Student: The target is pyrin: MAKTPSDHLLSTLEELVPYDFEKFKFKLQNTSVQKEHSRIPRSQIQRARPVKMATLLVTYYGEEYAVQLTLQVLRAINQRLLAEELHRAAIQGHWRHLAQG
The starting nanobody, numbered sequentially, is: QVQLQESGGGLVQAGGSLRLSCAASGQGVSLYNVGWFRQAPGKEREFVALILSKGYRTYYADSVQGRFTISRDNAETTVYLQMNSLKPEDTAVYYCAAQKSPYSSSRGSIVYWGQGTQVTVSS

Structure prediction before any mutation:
């Protein structure tokens, strides 16, 4: 079964060691979001573990913007290899999904 | 608005080669990711290859890896699919498609499709 963007986000966030995951949450809180979207409340970000974080990102921002924002935050905390892996998986999945219509 | 036109299809013997072209016209065509899909009679359309607008990174379906190469000209208006070592199972209508990256803007983007070009590989 093909992975969804939610699956890719979870896999990516689970690869962060605890210290880097805390940096991710800190940077996410301090990253501007487009005005069309409701921000994830700070308290929910602070309490989130990777599963909940992946869920929150998709719930608040939709799959496409959630991936975009996650890539932005990962790059900002110098997790460039992990950001590249996420981007590769997400774009390949997206284009395979376009075949189905 | 983007318009796509495929060309280069035809009949070829197994083991042969063909090069498909996808000519793109319209505003901002250099900003689009371009991919190839194919659909054989009675089957679902499937992904074949993708080239990104930035960095020229490429991706392939497992079934064509090592045999097909996607490339983009320097003017970024034509995308090619070089198909080598063709097999009868590669027989299909090949479509190109273009879309701006869904991860570089806040809104989804329209997918533009070409009309298709037939590739037939005889045994």
């Amino acid at each position: 079964m093909a992975k969804t963007p939610s699956d890719h986000l979870l896999s990516t966030l689970e690869e962060l060691v605890p210290y880097d995951f805390e940096k991710f949450k800190f940077k996410l809180q301090n990253t501007s979001v487009q005005k069309e979207h409701s921000r994830i409340p700070r308290s929910q970000i602070q309490r989130a573990r990777p599963v909940k974080m992946a869920t929150l990102l998709v719930t608040y921002y939709g799959e496409e913007y959630a991936v975009q924002l996650t890539l932005q935050v990962l790059r900002a905390i110098n997790q460039r290899l992990l950001a590249e892996e996420l981007h590769r998986a997400a774009i390949q999945g997206h284009w395979r999904h376009l075949a189905q219509g | 608005q983007v318009q796509l036109q495929e060309s280069g299809g035809g009949l070829v013997q197994a083991g042969g080669s063909l090069r498909l072209s996808c000519a793109a016209s319209g505003q901002g065509v250099s900003l689009y990711n371009v991919g190839w899909f194919r659909q054989a009679p009675g089957k679902e359309r499937e992904f074949v290859a993708l080239i990104l607008s930035k960095g020229y990174r490429t991706y392939y379906a497992d079934s064509v890896q090592g045999r097909f190469t996607i490339s983009r000209d320097n003017a970024e208006t034509t995308v090619y699919l070089q198909m080598n070592s063709l097999k009868p199972e590669d027989t299909a209508v090949y479509y190109c498609a273009a879309q701006k990256s869904p991860y570089s803007s806040s809104r989804g983007s329209i997918v533009y499709w070409g009309q298709g070009t037939q590739v037939t590989v005889s045994s």

Tutor: All structures and changes in binding here are computational predictions, unconfirmed by measurement.

Student: Does L50P/L52I retain, exceed or fall short of the starting template's binding?

Tutor: It is predicted to fall short. In the binder's CDR2, Pro50 packs on pyrin's Trp95 as leucine did, and Ile52 gains packing on pyrin's Ile91. But the pose shifts, and binder Pro102 leaves pyrin's His94. Proline may strain the backbone, though neither mutation is isolated.

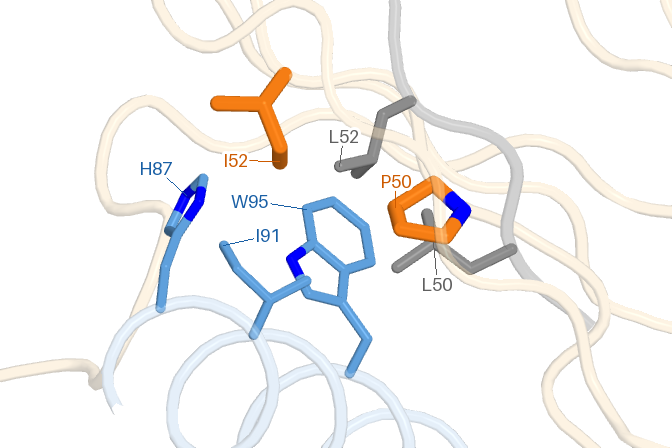
L50P/L52I near pyrin's His87, Ile91 and Trp95, with old side chains gray, new ones orange and target residues blue. In every panel, a dashed line is a polar contact in that particular model; the text counts only contacts that most of the models share.

Student: True or false: R107Q changes binding very little.

Tutor: False; predicted binding improves, and this becomes the template. CDR3's Arg107 formed a salt bridge with pyrin's Glu36, whereas glutamine makes no steady contact. Binder Ala97 gains packing on pyrin's Trp95, so the bridge may have held a less favorable fit.

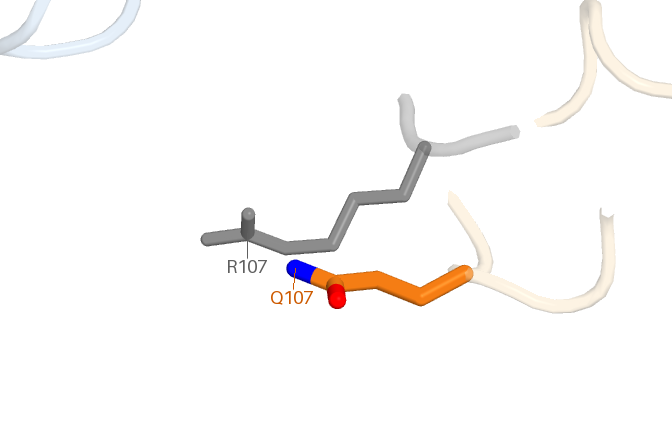
R107Q, with the old binder laid onto the new pose and no target residue close enough to draw.

Student: Is Q99I an improvement?

Tutor: No, it's a large predicted step backward, with no reliable pose. CDR3's Gln99 packs against pyrin's His94 and hydrogen-bonds to it. Isoleucine cannot make that bond, and its branched shape may fit poorly.

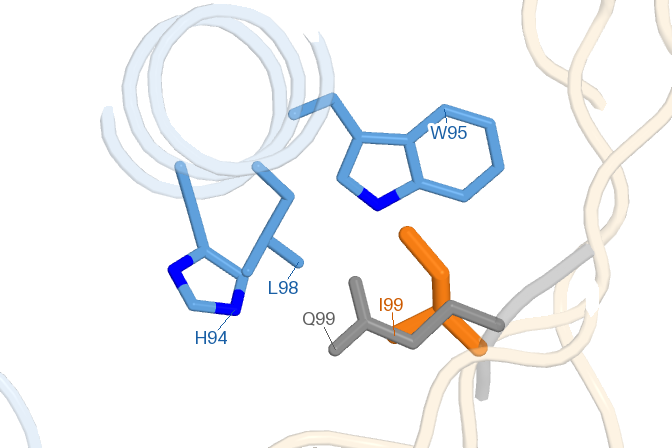
Q99I near pyrin's His94, Trp95 and Leu98.

Student: Would L50R strengthen the grip?

Tutor: No, the modelled grip weakens sharply, and no convincing complex emerges. Binder Leu50 lies against pyrin's Trp95, and arginine probably brings too much length and charge into that hydrophobic contact.

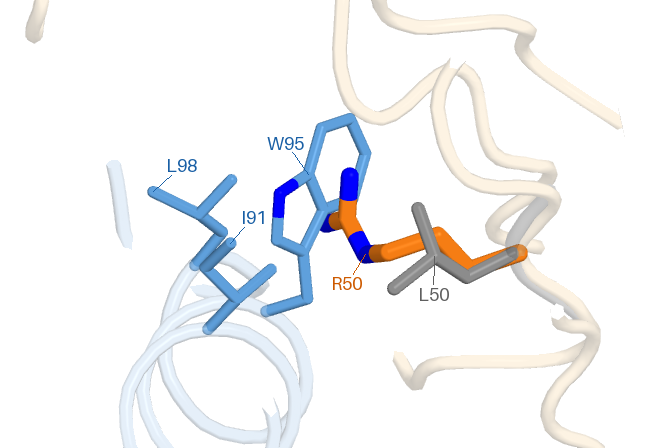
L50R laid onto the template's pose, near pyrin's Ile91, Trp95 and Leu98.

Student: Summarise the consequence of G35P/L50F.

Tutor: Greatly reduced predicted binding, without a dependable pose. CDR1's Gly35 only grazes pyrin's Trp95, while binder Leu50 packs on it. Proline could distort the backbone, or phenylalanine could crowd the tryptophan; the two effects can't be separated.

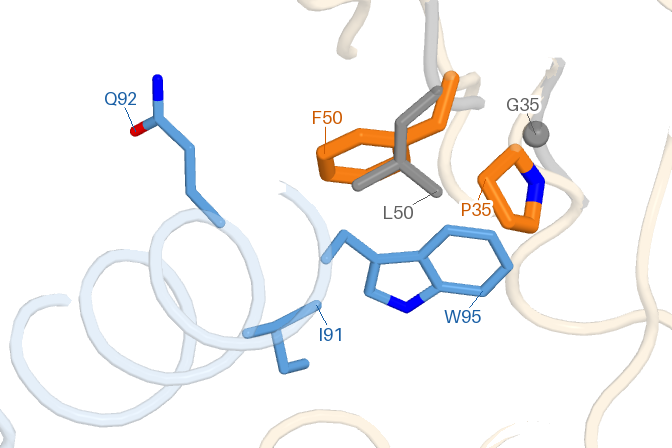
G35P/L50F laid onto the template's pose, near pyrin's Ile91, Gln92 and Trp95.

Student: I'm curious whether N33K holds pyrin more firmly.

Tutor: No, far less firmly in the prediction, which finds no trustworthy pose. CDR1's Asn33 also rests on pyrin's Trp95, where a long, charged lysine may not fit.

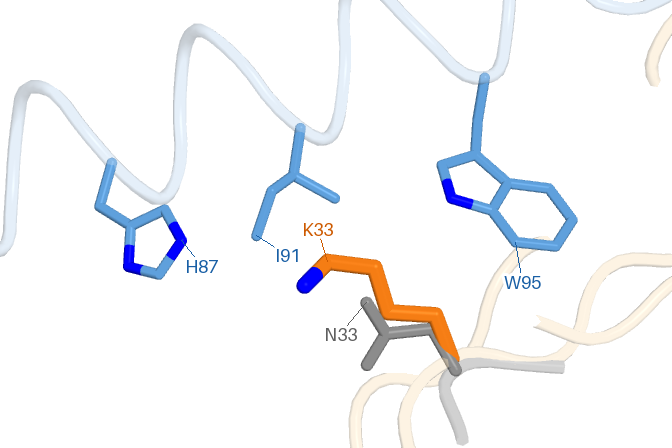
N33K laid onto the template's pose, near pyrin's His87, Ile91 and Trp95.

Student: Does Y59R match, exceed or fall short of the template?

Tutor: It is predicted to fall far short. Arginine keeps this CDR2 tyrosine's packing on pyrin's Gln92, but puts a positive charge near pyrin's Arg96, so repulsion is a likely cause. Binder Gln99 also stops packing on pyrin's His94.

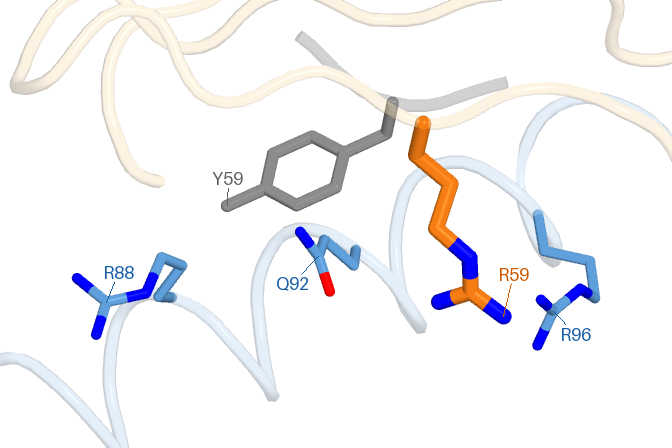
Y59R near pyrin's Arg88, Gln92 and Arg96.

Student: True or false: S104G/S105G makes little difference.

Tutor: False; computed binding deteriorates. In CDR3, the backbone hydrogen bond to pyrin's Gln68 simply moves from position 104 to 105, but binder Ser101 loses its bond to pyrin's His87. Two glycines may leave the loop too flexible.

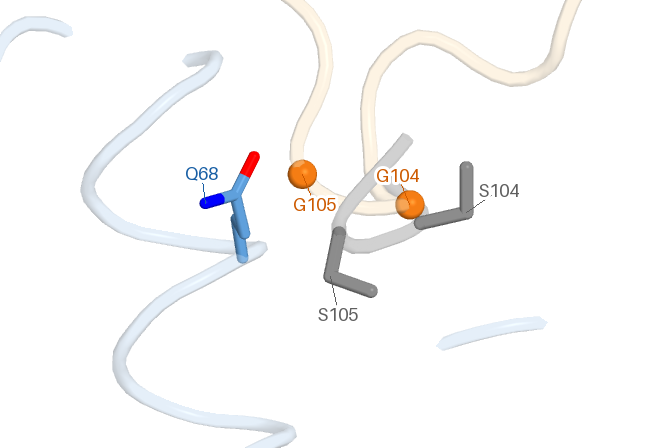
S104G/S105G beside pyrin's Gln68.

Student: Does Y103N improve on the template?

Tutor: No, it's a predicted step backward. CDR3's Tyr103 packs against pyrin's Glu64, Val67, His87, Ala90 and Ile91. Asparagine gives up that broad contact and merely brushes pyrin's Gln68.

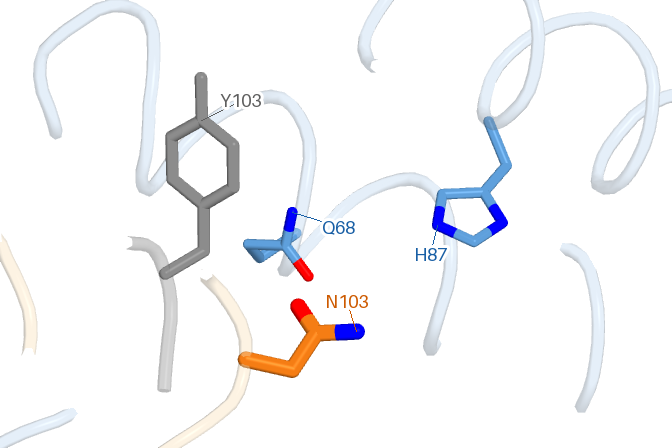
Y103N, with the old binder laid onto the new pose, near pyrin's Gln68 and His87.

Student: Would Y103F tighten the grip?

Tutor: No, the predicted grip weakens greatly, even more than with asparagine. Phenylalanine packs on the same target residues as tyrosine, although binder Pro102 loses pyrin's Glu64. The contacts don't explain so large a drop. Both replacements lack tyrosine's hydroxyl, which may matter.

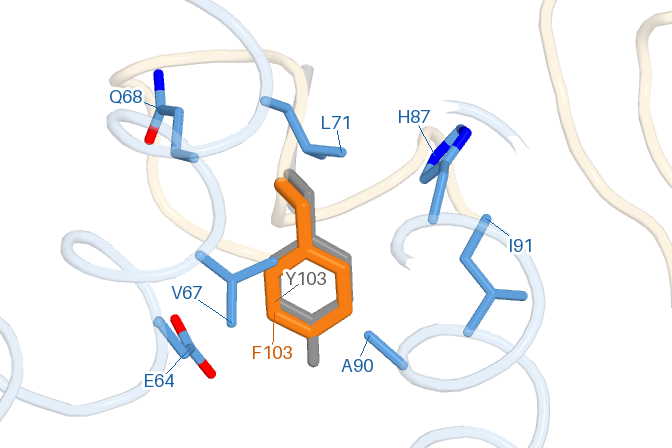
Y103F among pyrin's Glu64, Val67, Gln68, Leu71, His87, Ala90 and Ile91.

Student: Sum up what Q99A does.

Tutor: Reduced predicted binding. Alanine packs on pyrin's Trp95 but loses glutamine's hydrogen bond and packing with pyrin's His94, and new bonds elsewhere don't compensate. With the isoleucine result, this suggests the position needs its polar partner interaction.

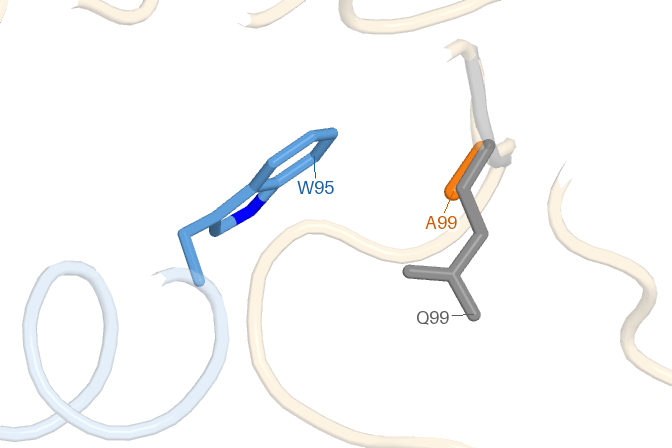
Q99A, with the old binder laid onto the new pose, beside pyrin's Trp95.

Student: Does P102S leave pyrin more firmly bound?

Tutor: No, less firmly, by prediction. CDR3's Pro102 packs on pyrin's Glu64 and His94, whereas serine makes no lasting contact. Binder Ser101 also loses its bond to pyrin's His87, so the proline ring probably shapes the loop as well.

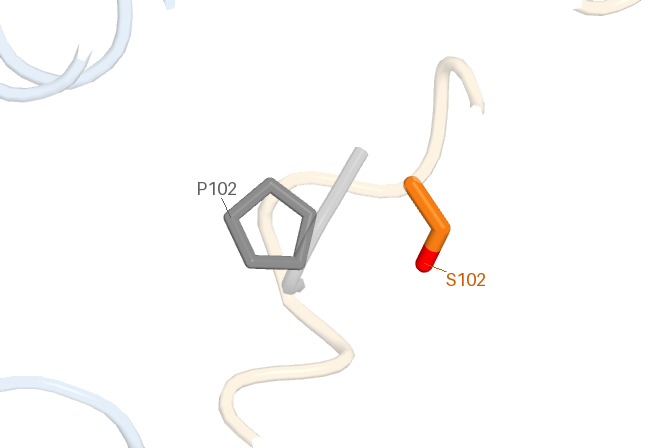
P102S, with the old binder laid onto the new pose and no target residue close enough to draw.

Student: Does R57M retain, exceed or fall short of the template's binding?

Tutor: Predicted binding falls short. CDR2's Arg57 packs on pyrin's Arg88 despite their like charges. Methionine removes that repulsion but also the packing, and scarcely reaches pyrin's Glu84. The lost contact may outweigh the relief.

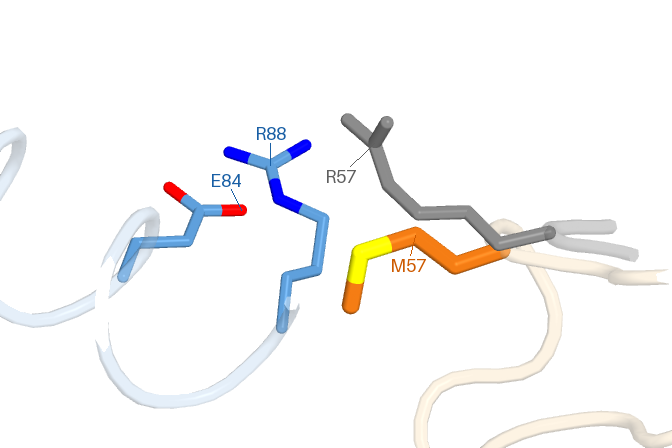
R57M near pyrin's Glu84 and Arg88.

Student: True or false: N33R/P102N hardly changes binding.

Tutor: False; predicted binding deteriorates severely, leaving no credible pose. The binder gives up both the asparagine against pyrin's Trp95 and the proline against pyrin's Glu64 and His94. Each position has already suffered from a single mutation, so either could be responsible.

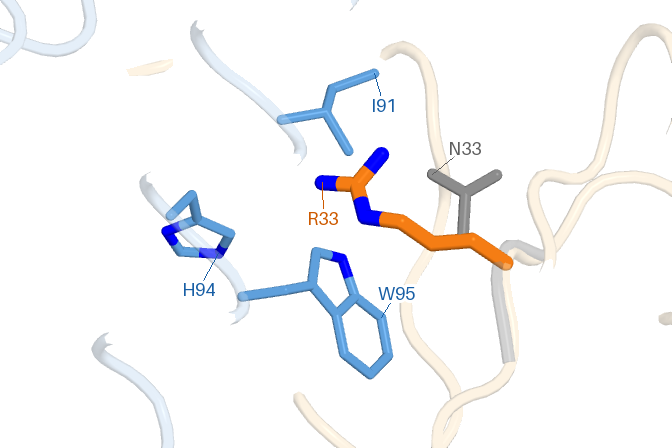
N33R laid onto the template's pose, near pyrin's Ile91, His94 and Trp95.

Student: Is V34M an improvement?

Tutor: Yes, a predicted improvement, and it becomes the template. At this CDR1 position, valine and methionine alike make only glancing contact with pyrin's Trp95. Binder Leu52 and Ser101 gain packing on pyrin's Arg88 and His87 respectively, though binder Gln99 loses its packing on pyrin's His94. The benefit may be indirect, through how the loops sit.

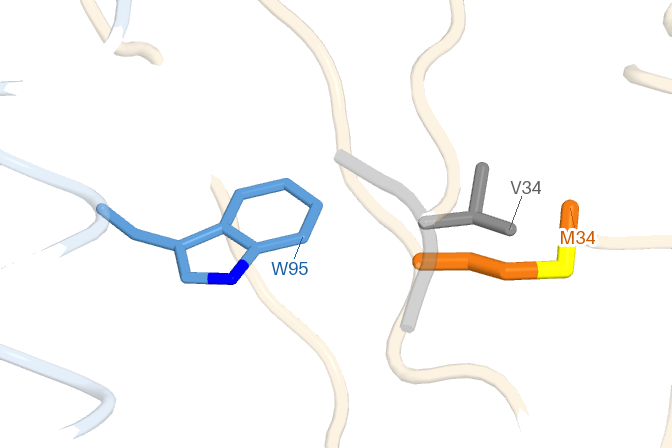
V34M near pyrin's Trp95.

Student: Would S101K strengthen the grip?

Tutor: No, the computed grip is much weaker. CDR3's Ser101 hydrogen-bonds to pyrin's His87 and packs on it and on pyrin's Ile91; lysine keeps none of this. Its positive charge may be unwelcome near that histidine and pyrin's neighboring Arg88.

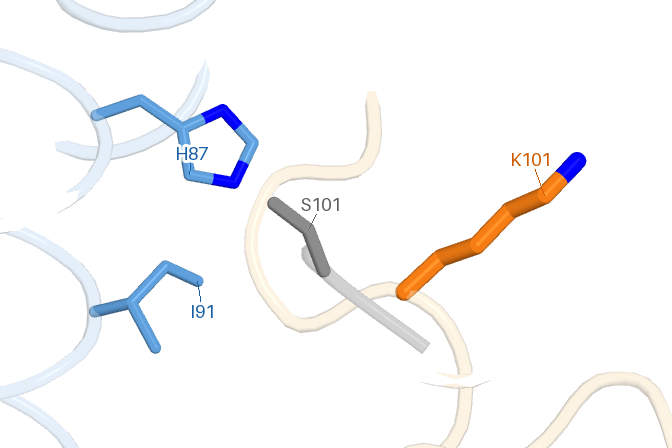
S101K near pyrin's His87 and Ile91.

Student: Summarise the consequence of M34F/S101E.

Tutor: Enhanced predicted binding, so both mutations are carried forward. Binder Phe34 still hardly contacts pyrin's Trp95. Binder Glu101 keeps serine's hydrogen bond and packing with pyrin's His87, and pyrin's Ile91 now meets binder Leu50 instead. An acid plausibly suits this spot better than lysine, but neither mutation can take the credit alone.

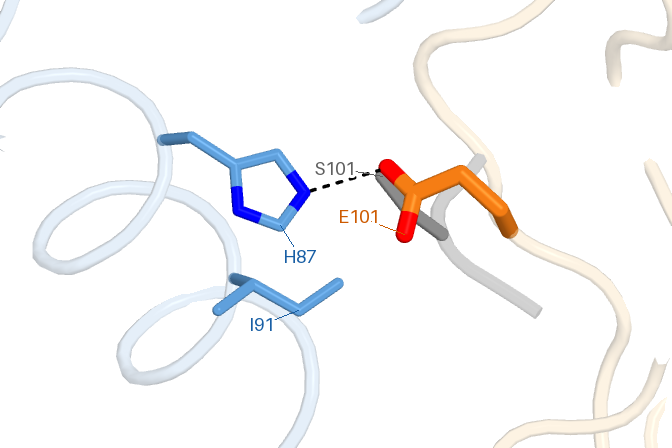
S101E near pyrin's His87 and Ile91.

Student: Which design is best overall?

Tutor: That last mutant, V34F/S101E/R107Q relative to the start. It is predicted to bind far better than the starting nanobody, with a moderately confident interface: QVQLQESGGGLVQAGGSLRLSCAASGQGVSLYNFGWFRQAPGKEREFVALILSKGYRTYYADSVQGRFTISRDNAETTVYLQMNSLKPEDTAVYYCAAQKEPYSSSQGSIVYWGQGTQVTVSS

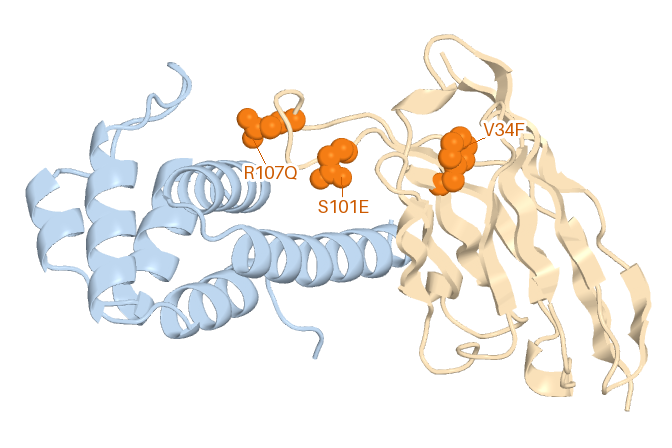
The final complex, with pyrin pale blue, the binder pale orange and side chains that differ from the start as orange spheres.

Student: What does pyrin want from a binder?

Tutor: The predictions favor a close fit around pyrin's helical Trp95, with a compact Asn33 and a hydrophobic Leu50 on the binder, joined by framework Phe37 and Phe47. In CDR3, they favor Gln99 hydrogen-bonding to pyrin's His94, a hydrogen-bond partner such as serine or glutamate at 101 for pyrin's His87, a rigid Pro102, and tyrosine specifically at 103, against pyrin's Val67, Ala90 and Ile91. Binder Tyr59 suits pyrin's Gln92. A larger hydrophobic residue at binder position 34 seems helpful, and glutamine at 107 is preferred to the salt-bridging arginine.

They disfavor new positive charges at binder positions 33, 50, 59 and 101, paired glycines at 104 and 105, and methionine in place of Arg57. Even a swap that preserves a residue's contacts, like Y103F, can cost much of the predicted binding.